# A minibinder against a Bacillota thioesterase

The target is a thioesterase from Bacillota, or possibly one domain of it. The binding site covers several β-strands and the adjacent C-terminal region. All structures and binding effects here are predictions; no binder has been made or tested.

Target sequence: MVSPAEHSRIRLPYSCIIVPRFQDTDAYGVMHHSSYYVWFEEARFQFAREILQFQDPLLQGEEVRFPVIESCCRYKSPVRYGDSIKLGLVFELGSAARIKFEYKAFNEQSGKICAEGYTVHVFSDRENRILLNIPEWLQQRAEAALQV

Starting minibinder, 94 residues: SEEEDTPEDRDLRDRLLAAIEDYADEQARENPFLARILRAVAREAEGRSLAGLERAVRSNPMLLEPEDKEAVRRVLVAQARTAEQAESVADWID

A model of the two together, with the target as the first chain:
């Protein structure tokens, strides 16, 4: 039986293709592990734009920020220049005033998961004050995205 | 690969794609997370060969819970008409 809190949870999948550039790799052509966090961030922006219909915050008349308070990446195999990576993420919005993103990176050449991770975010205003409730507009956008 | 489908492969591809789309529609209300992944598979496989559909399936369900993976596997295997097809398609998940 699913609890009431679980019924209020929203989970939205998204994926995009990442192609490592030479600048993302070390001298041996292996992707530097710190690049995953940049790729995670890029995927989150694409998700927000394409799935949540989130545009420039200033155009909405109000600005809410989503600072990361926790992050993790586990590296399962090296990625090399020339590989094509499908980066999948799951956006999760529950009852707490937090967003969790889970990530899995799939190497299209090897056919295997090459990394897994997550980030946890809180909501803050422009003055870095932490918001105690999920912004209503975000809840509504996430709910609308589920119907598409 | 850009290989063209044989008639048998195209028939299987068409049946699998239809089943994926139908299952996504079935799940849309009760399991919108699964439905979105299935629709992403269908979108990526649009106009592609059986091999293209295989790649879309292998790369997209990676975010599913075990129960959903098993359910999707059963839907795909149900489209097989030979044991060889069933074994191949079953391997696409996980």
């Amino acid at each position: 039986m699913v609890s009431p809190a679980e019924h209020s949870r929203i989970r939205l999948p998204y994926s995009c293709i990442i192609v490592p550039r030479f600048q993302d790799t070390d001298a041996y052509g292996v992707m530097h592990h710190s690049s995953y966090y940049v790729w995670f961030e890029e995927a989150r922006f694409q998700f927000a734009r394409e799935i949540l219909q989130f545009q420039d915050p200033l155009l909405q008349g109000e600005e809410v920020r989503f600072p990361v308070i926790e992050s993790c990446c586990r590296y399962k195999s090296p990625v090399r220049y020339g590989d094509s990576i499908k980066l999948g993420l799951v956006f999760e919005l529950g009852s707490a005033a937090r967003i969790k993103f889970e990530y899995k990176a799939f190497n299209e050449q090897s056919g295997k998961i090459c990394a897994e991770g997550y980030t946890v975010h809180v909501f803050s205003d422009r003055e870095n004050r932490i918001l105690l409730n999920i912004p209503e507009w975000l809840q509504q956008r996430a709910e609308a995205a589920l119907q598409v | 690969s850009e290989e063209e489908d044989t008639p048998e492969d195209r028939d299987l591809r068409d049946r699998l794609l239809a089943a994926i789309e139908d299952y996504a529609d079935e799940q849309a209300r009760e399991n919108p997370f699964l439905a979105r992944i299935l629709r992403a598979v269908a979108r990526e496989a649009e106009g592609r060969s059986l091999a293209g559909l295989e790649r879309a399936v292998r790369s997209n369900p990676m975010l599913l819970e075990p129960e959903d993976k098993e359910a999707v596997r059963r839907v795909l295997v149900a489209q097989a008409r030979t044991a060889e097809q069933a074994e191949s398609v079953a391997d696409w998940i996980d």

Binder helix 2 faces target R11–P13, V90 and A145–V148, while helix 3 lies across target K86, G88–V90, K104, F106 and I113. Each trial applies its substitutions to the working design, the best so far, and is compared with it. Substitutions always refer to the binder.

## The contact faces of helices 2 and 3

Trial 1 combines P32N, F33R and M62A and ranks far lower. Originally, binder P32 rests against target L146, F33 against R11, L12, P13 and V90, and M62 against K104, F106 and I113. The variant has no reliable placement, plausibly because both helices lose nonpolar surface.

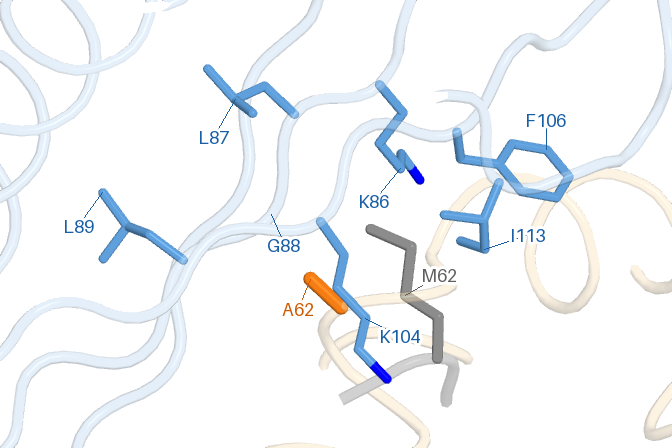
M62A on the earlier pose near target K104, F106 and I113, with the old side chain gray, the new one orange and target residues blue. Here and below, any dashes link polar atoms that lie close in one sampled model; the discussion ignores those that don't recur across predictions.

In trial 2, P32Q, F33V and I37F are predicted to be very damaging. Valine shortens the side chain at 33, while phenylalanine enlarges the one at 37, which meets target P13. No dependable complex emerges, suggesting that nonpolar character may not suffice without the matching shape.

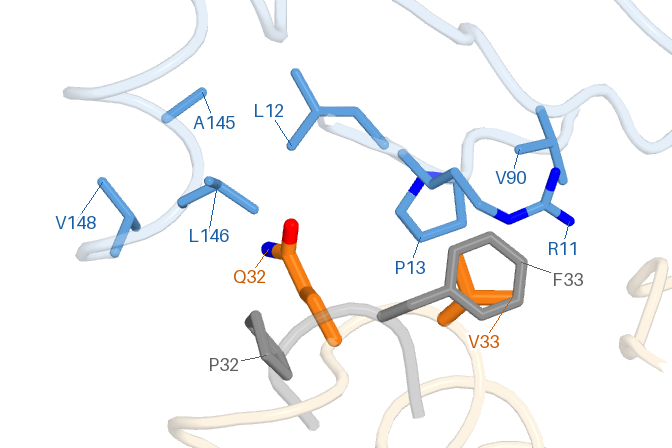
F33V and P32Q near target R11, L12, P13, V90 and L146.

Trial 3, with R36S, I37A and S59G, is predicted to bind much worse. Binder R36 lies along target L12 and P13 and hydrogen-bonds to the backbone of A145 and V148; S59 hydrogen-bonds to target K86 and touches F106. All the replacements are shorter, and the binding position becomes uncertain.

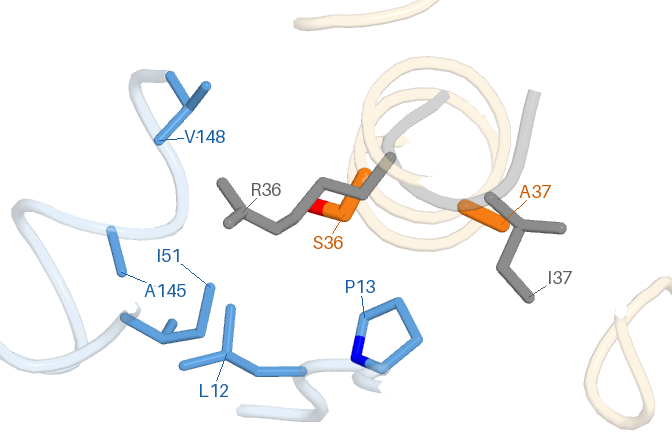
R36S and I37A near target L12, P13, A145 and V148.

P32D, F33Y and R36Q, in trial 4, are expected to reduce affinity sharply. Tyrosine keeps the ring but brings a hydroxyl to a largely nonpolar patch, and glutamine lacks arginine's reach toward the target's C-terminus. Without a trustworthy model of the complex, these explanations remain inferences.

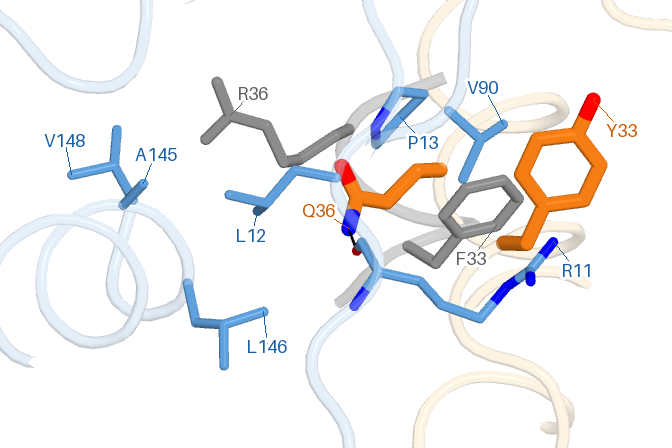
R36Q and F33Y near target P13, V90, A145 and V148.

Trial 5 introduces F33L, E44S and L63A and ranks far lower. Serine cannot keep binder E44's salt bridge to target K86, and alanine offers little of L63's coverage of target G88–V90 and K104. The variant cannot be placed reliably, and leucine's part in that is unknown.

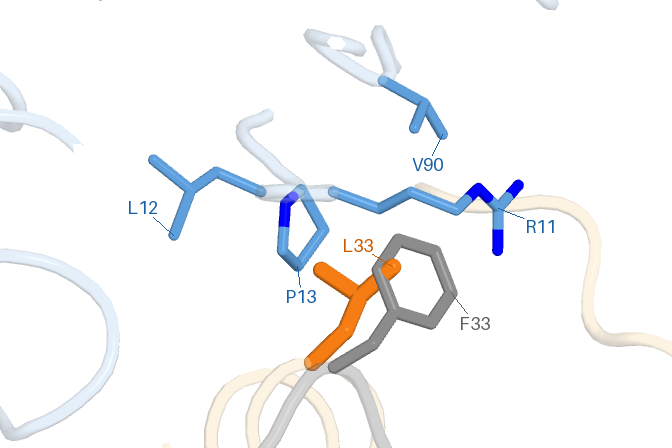
F33L on the earlier pose near target R11, L12, P13 and V90.

The P32K, F33A and S59G set of trial 6 is predicted to be very harmful. It removes both the ring facing target P13 and V90 and the hydroxyl that bonds to target K86, which may explain why no clear binding mode remains.

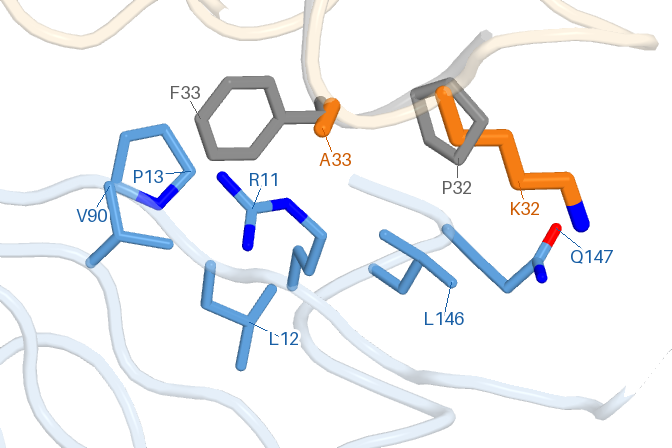
F33A and P32K near target R11, P13, V90 and L146.

Trial 7 makes F33H, I37V and S59E, and predicted binding is much worse. Histidine is a smaller, more polar ring, and valine trims the side chain beside target P13. Glutamate could in principle pair with target K86 but may be too long for serine's position. The model leaves the orientation unresolved.

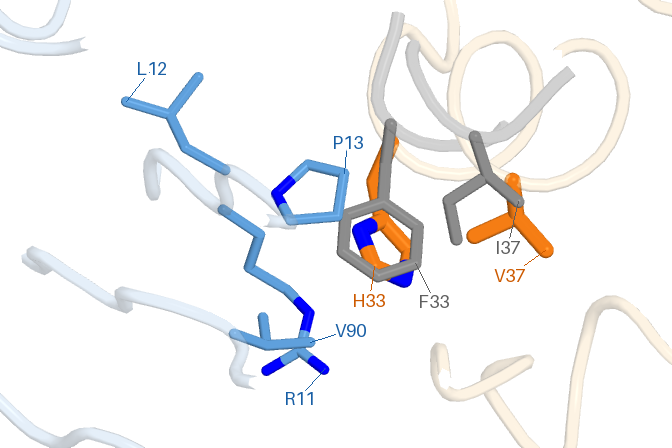
F33H and I37V near target R11, L12, P13 and V90.

## Helix 2 and the periphery

In trial 8, E30V, I37A and R81D rank lower. Binder positions 30 and 81 have no stable target contact before or after. A37 only grazes target P13, and binder M62 loses its packing against target K104. Alanine is probably too short here, although the other substitutions may contribute.

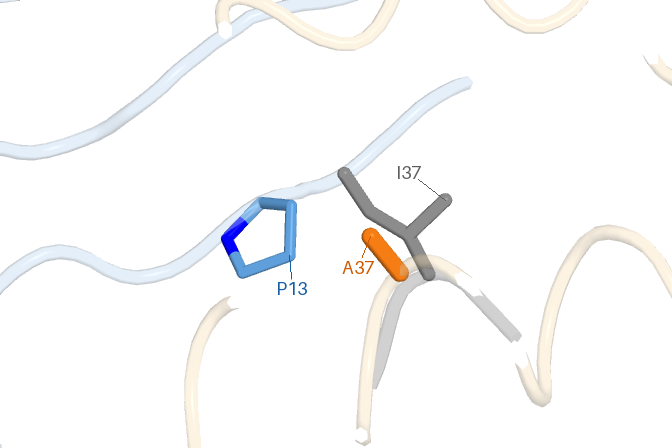
I37A beside target P13.

Trial 9, comprising R36V, R55A and S59A, is predicted to be highly damaging. Binder R55 only brushes target E108, so the likelier costs are the side-chain hydrogen bonds of R36 and S59, which valine and alanine cannot supply. No convincing arrangement is found.

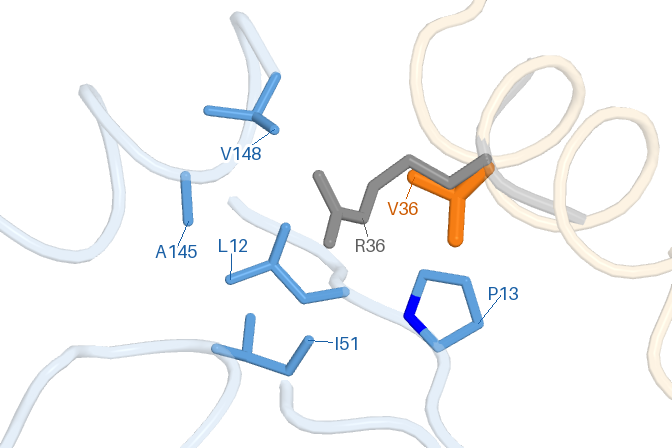
R36V on the earlier pose near target L12, P13, A145 and V148.

E21R, L50Y and A83E, in trial 10, are predicted to be advantageous, and the variant becomes the working design. These positions, in helices 1, 3 and 5, make no lasting target contact with either side chain. Elsewhere, binder F33 loses contact with target L12, and L63 with K104. The contacts do not explain the gain; an effect on the binder's own fold is possible.

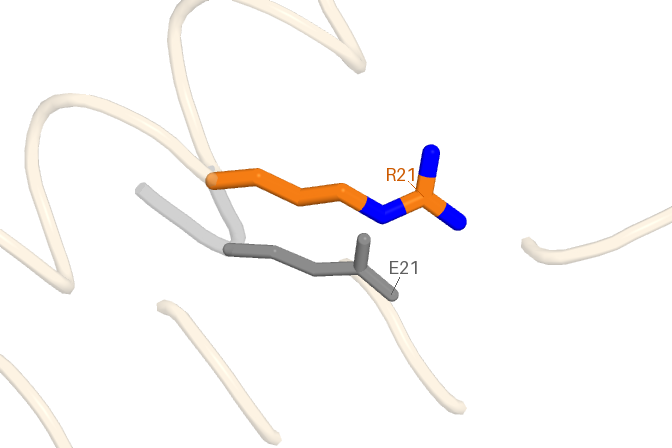
E21R, with no target residue close enough to draw.

## Helix 3 and its neighbors

Trial 11 applies I37V, R58V and S59Y and ranks far lower. Binder R58 has only marginal contact with target F106, whereas S59 sits against both K86 and F106. Tyrosine may crowd that space, but the complex is too uncertain to confirm it.

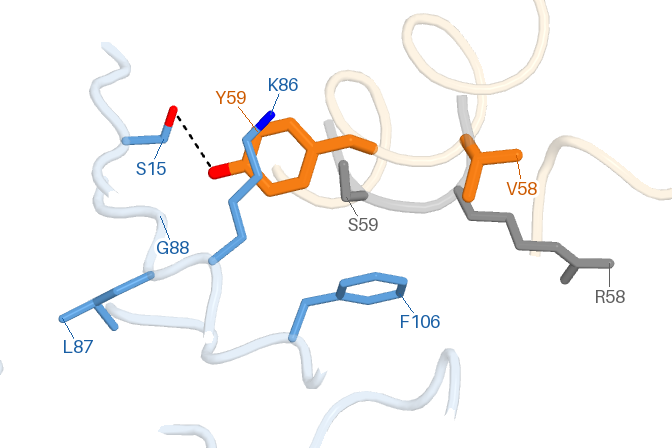
S59Y and R58V near target K86 and F106.

With R36S, R58I and L63M, trial 12 is predicted to bind worse. Binder I58 now rests against target F106, and M63 trades contact with target G88 for K104. S36, however, scarcely reaches target P13 and loses L12 and the backbone bonds to A145 and V148. That loss probably outweighs any added packing.

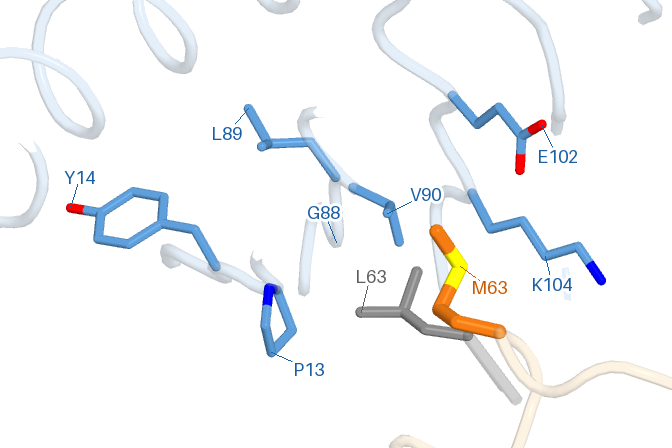
L63M near target G88, L89, V90 and K104.

Trial 13 tests E44K, R58K and E65R, which are expected to reduce affinity greatly. Binder E44 and loop residue E65 form salt bridges with target K86 and R11, respectively. Reversing both charges would turn attraction into repulsion, consistent with the absence of a well-defined complex.

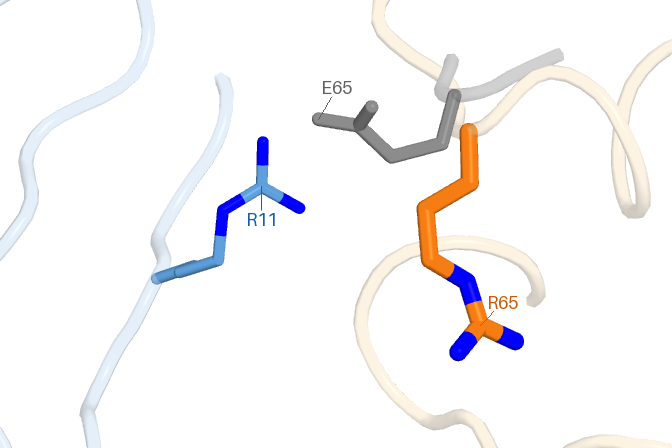
E65R on the earlier pose near target R11.

In trial 14, F33A, M62F and I93P are predicted to be very harmful. Alanine removes the ring at 33, and a rigid phenylalanine replaces the flexible methionine fitted among target K86, K104, F106 and I113. Proline could disturb helix 5, although I93 makes no stable target contact. The variant's placement is unreliable.

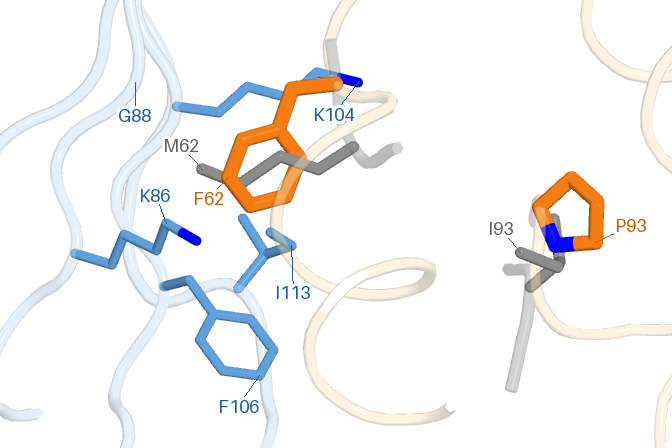
M62F and I93P, with target K86, K104, F106 and I113.

R36W, M62D and L63V make up trial 15, which ranks far lower. Tryptophan is unlikely to reproduce arginine's backbone bonds, aspartate puts charge beside target F106 and I113, and valine shortens the reach toward target G88–V90. Any of these could explain the lack of a credible binding mode.

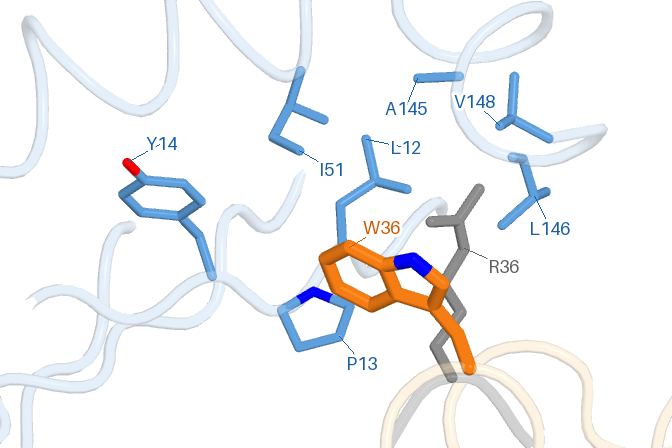
R36W on the earlier pose near target L12, P13, A145 and V148.

Trial 16, with I37M, S59N and L63F, is predicted to bind much worse. Binder M37 still meets target P13, and F63 extends its contacts to target E102, Y103 and K104. But N59 loses the K86 hydrogen bond and only skims K86, F106 and G111, while binder E65 loses its salt bridge to target R11. The wider packing apparently does not compensate for these polar losses.

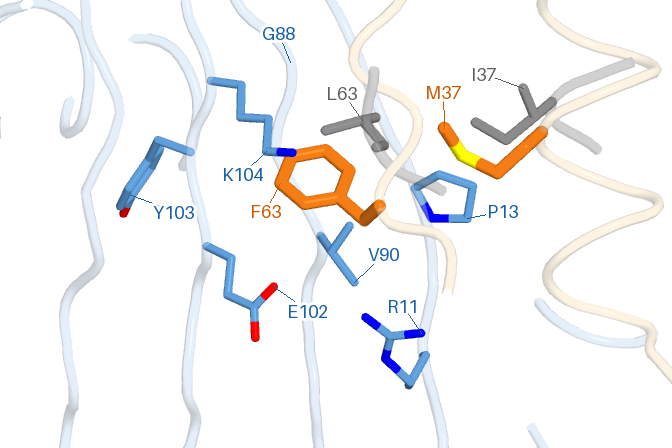
L63F and I37M near target P13, V90, E102, Y103 and K104.

## Positions around target P13

Trial 17 combines A18G, I37V and P61V, is expected to enhance affinity greatly, and becomes the working design. Binder V37 keeps the contact with target P13, and F33 regains target L12. Positions 18 and 61 have no stable target contact before or after, though replacing proline may regularize helix 3. No single substitution can be credited: I37V also appears in trials 7 and 11, with different partners and the opposite outcome.

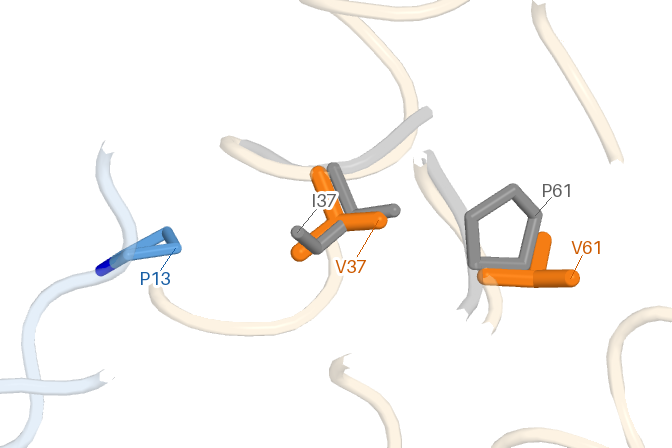
I37V and P61V, with target P13.

In trial 18, R36K, S59N and M62V rank far lower. Binder K36 preserves arginine's contacts and adds target L146. N59 exchanges the hydrogen bond to target K86 for one to E108, and V62 loses F106 and the backbone bond to K104. Binder R58 also leaves target F106, while K69 moves away from the like-charged target K104. The cost probably lies in helix 3.

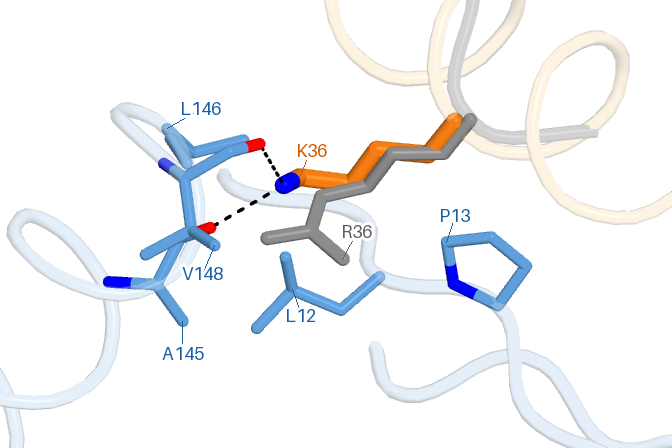
R36K near target L12, P13, A145, L146 and V148.

## The complete interface

The best design is that of trial 17, carrying A18G, E21R, I37V, L50Y, P61V and A83E. It ranks far higher than the start, and its interface is predicted with confidence.

Final sequence: SEEEDTPEDRDLRDRLLGAIRDYADEQARENPFLARVLRAVAREAEGRSYAGLERAVRSNVMLLEPEDKEAVRRVLVAQARTEEQAESVADWID

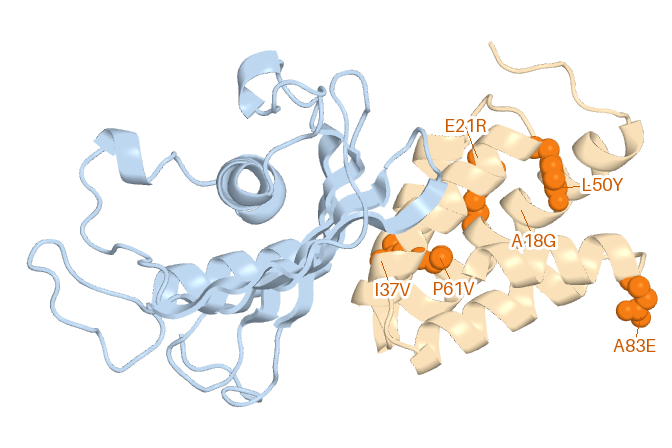
The final complex, with the target pale blue, the binder pale orange and the substituted side chains as orange spheres.

Because substitutions come in groups, preferences at single positions are inferences. On helix 2, the predictions favor P32 against target L146, phenylalanine at 33 over target R11–P13 and V90, and valine or isoleucine at 37 beside P13. Position 36 appears to need a long, basic side chain that reaches the backbone of target A145 and V148. Arginine is retained, although lysine makes the same bonds.

On helix 3, they favor a small serine at 59 bonded to target K86, methionine at 62 against target K104, F106 and I113, and leucine at 63 over G88 and V90. In the final model, binder R55 and R58 also contact target F106, R55 bonds to the backbone of E108, and N60 bonds to K86. Acidic side chains at binder 44 and 65 complement target K86 and R11.

The predictions argue against reversing those charges, replacing F33, S59 or M62, shortening position 36, or adding bulk at the expense of polar contacts. They favor keeping this contact network while varying the positions around it, where all the retained substitutions except I37V lie.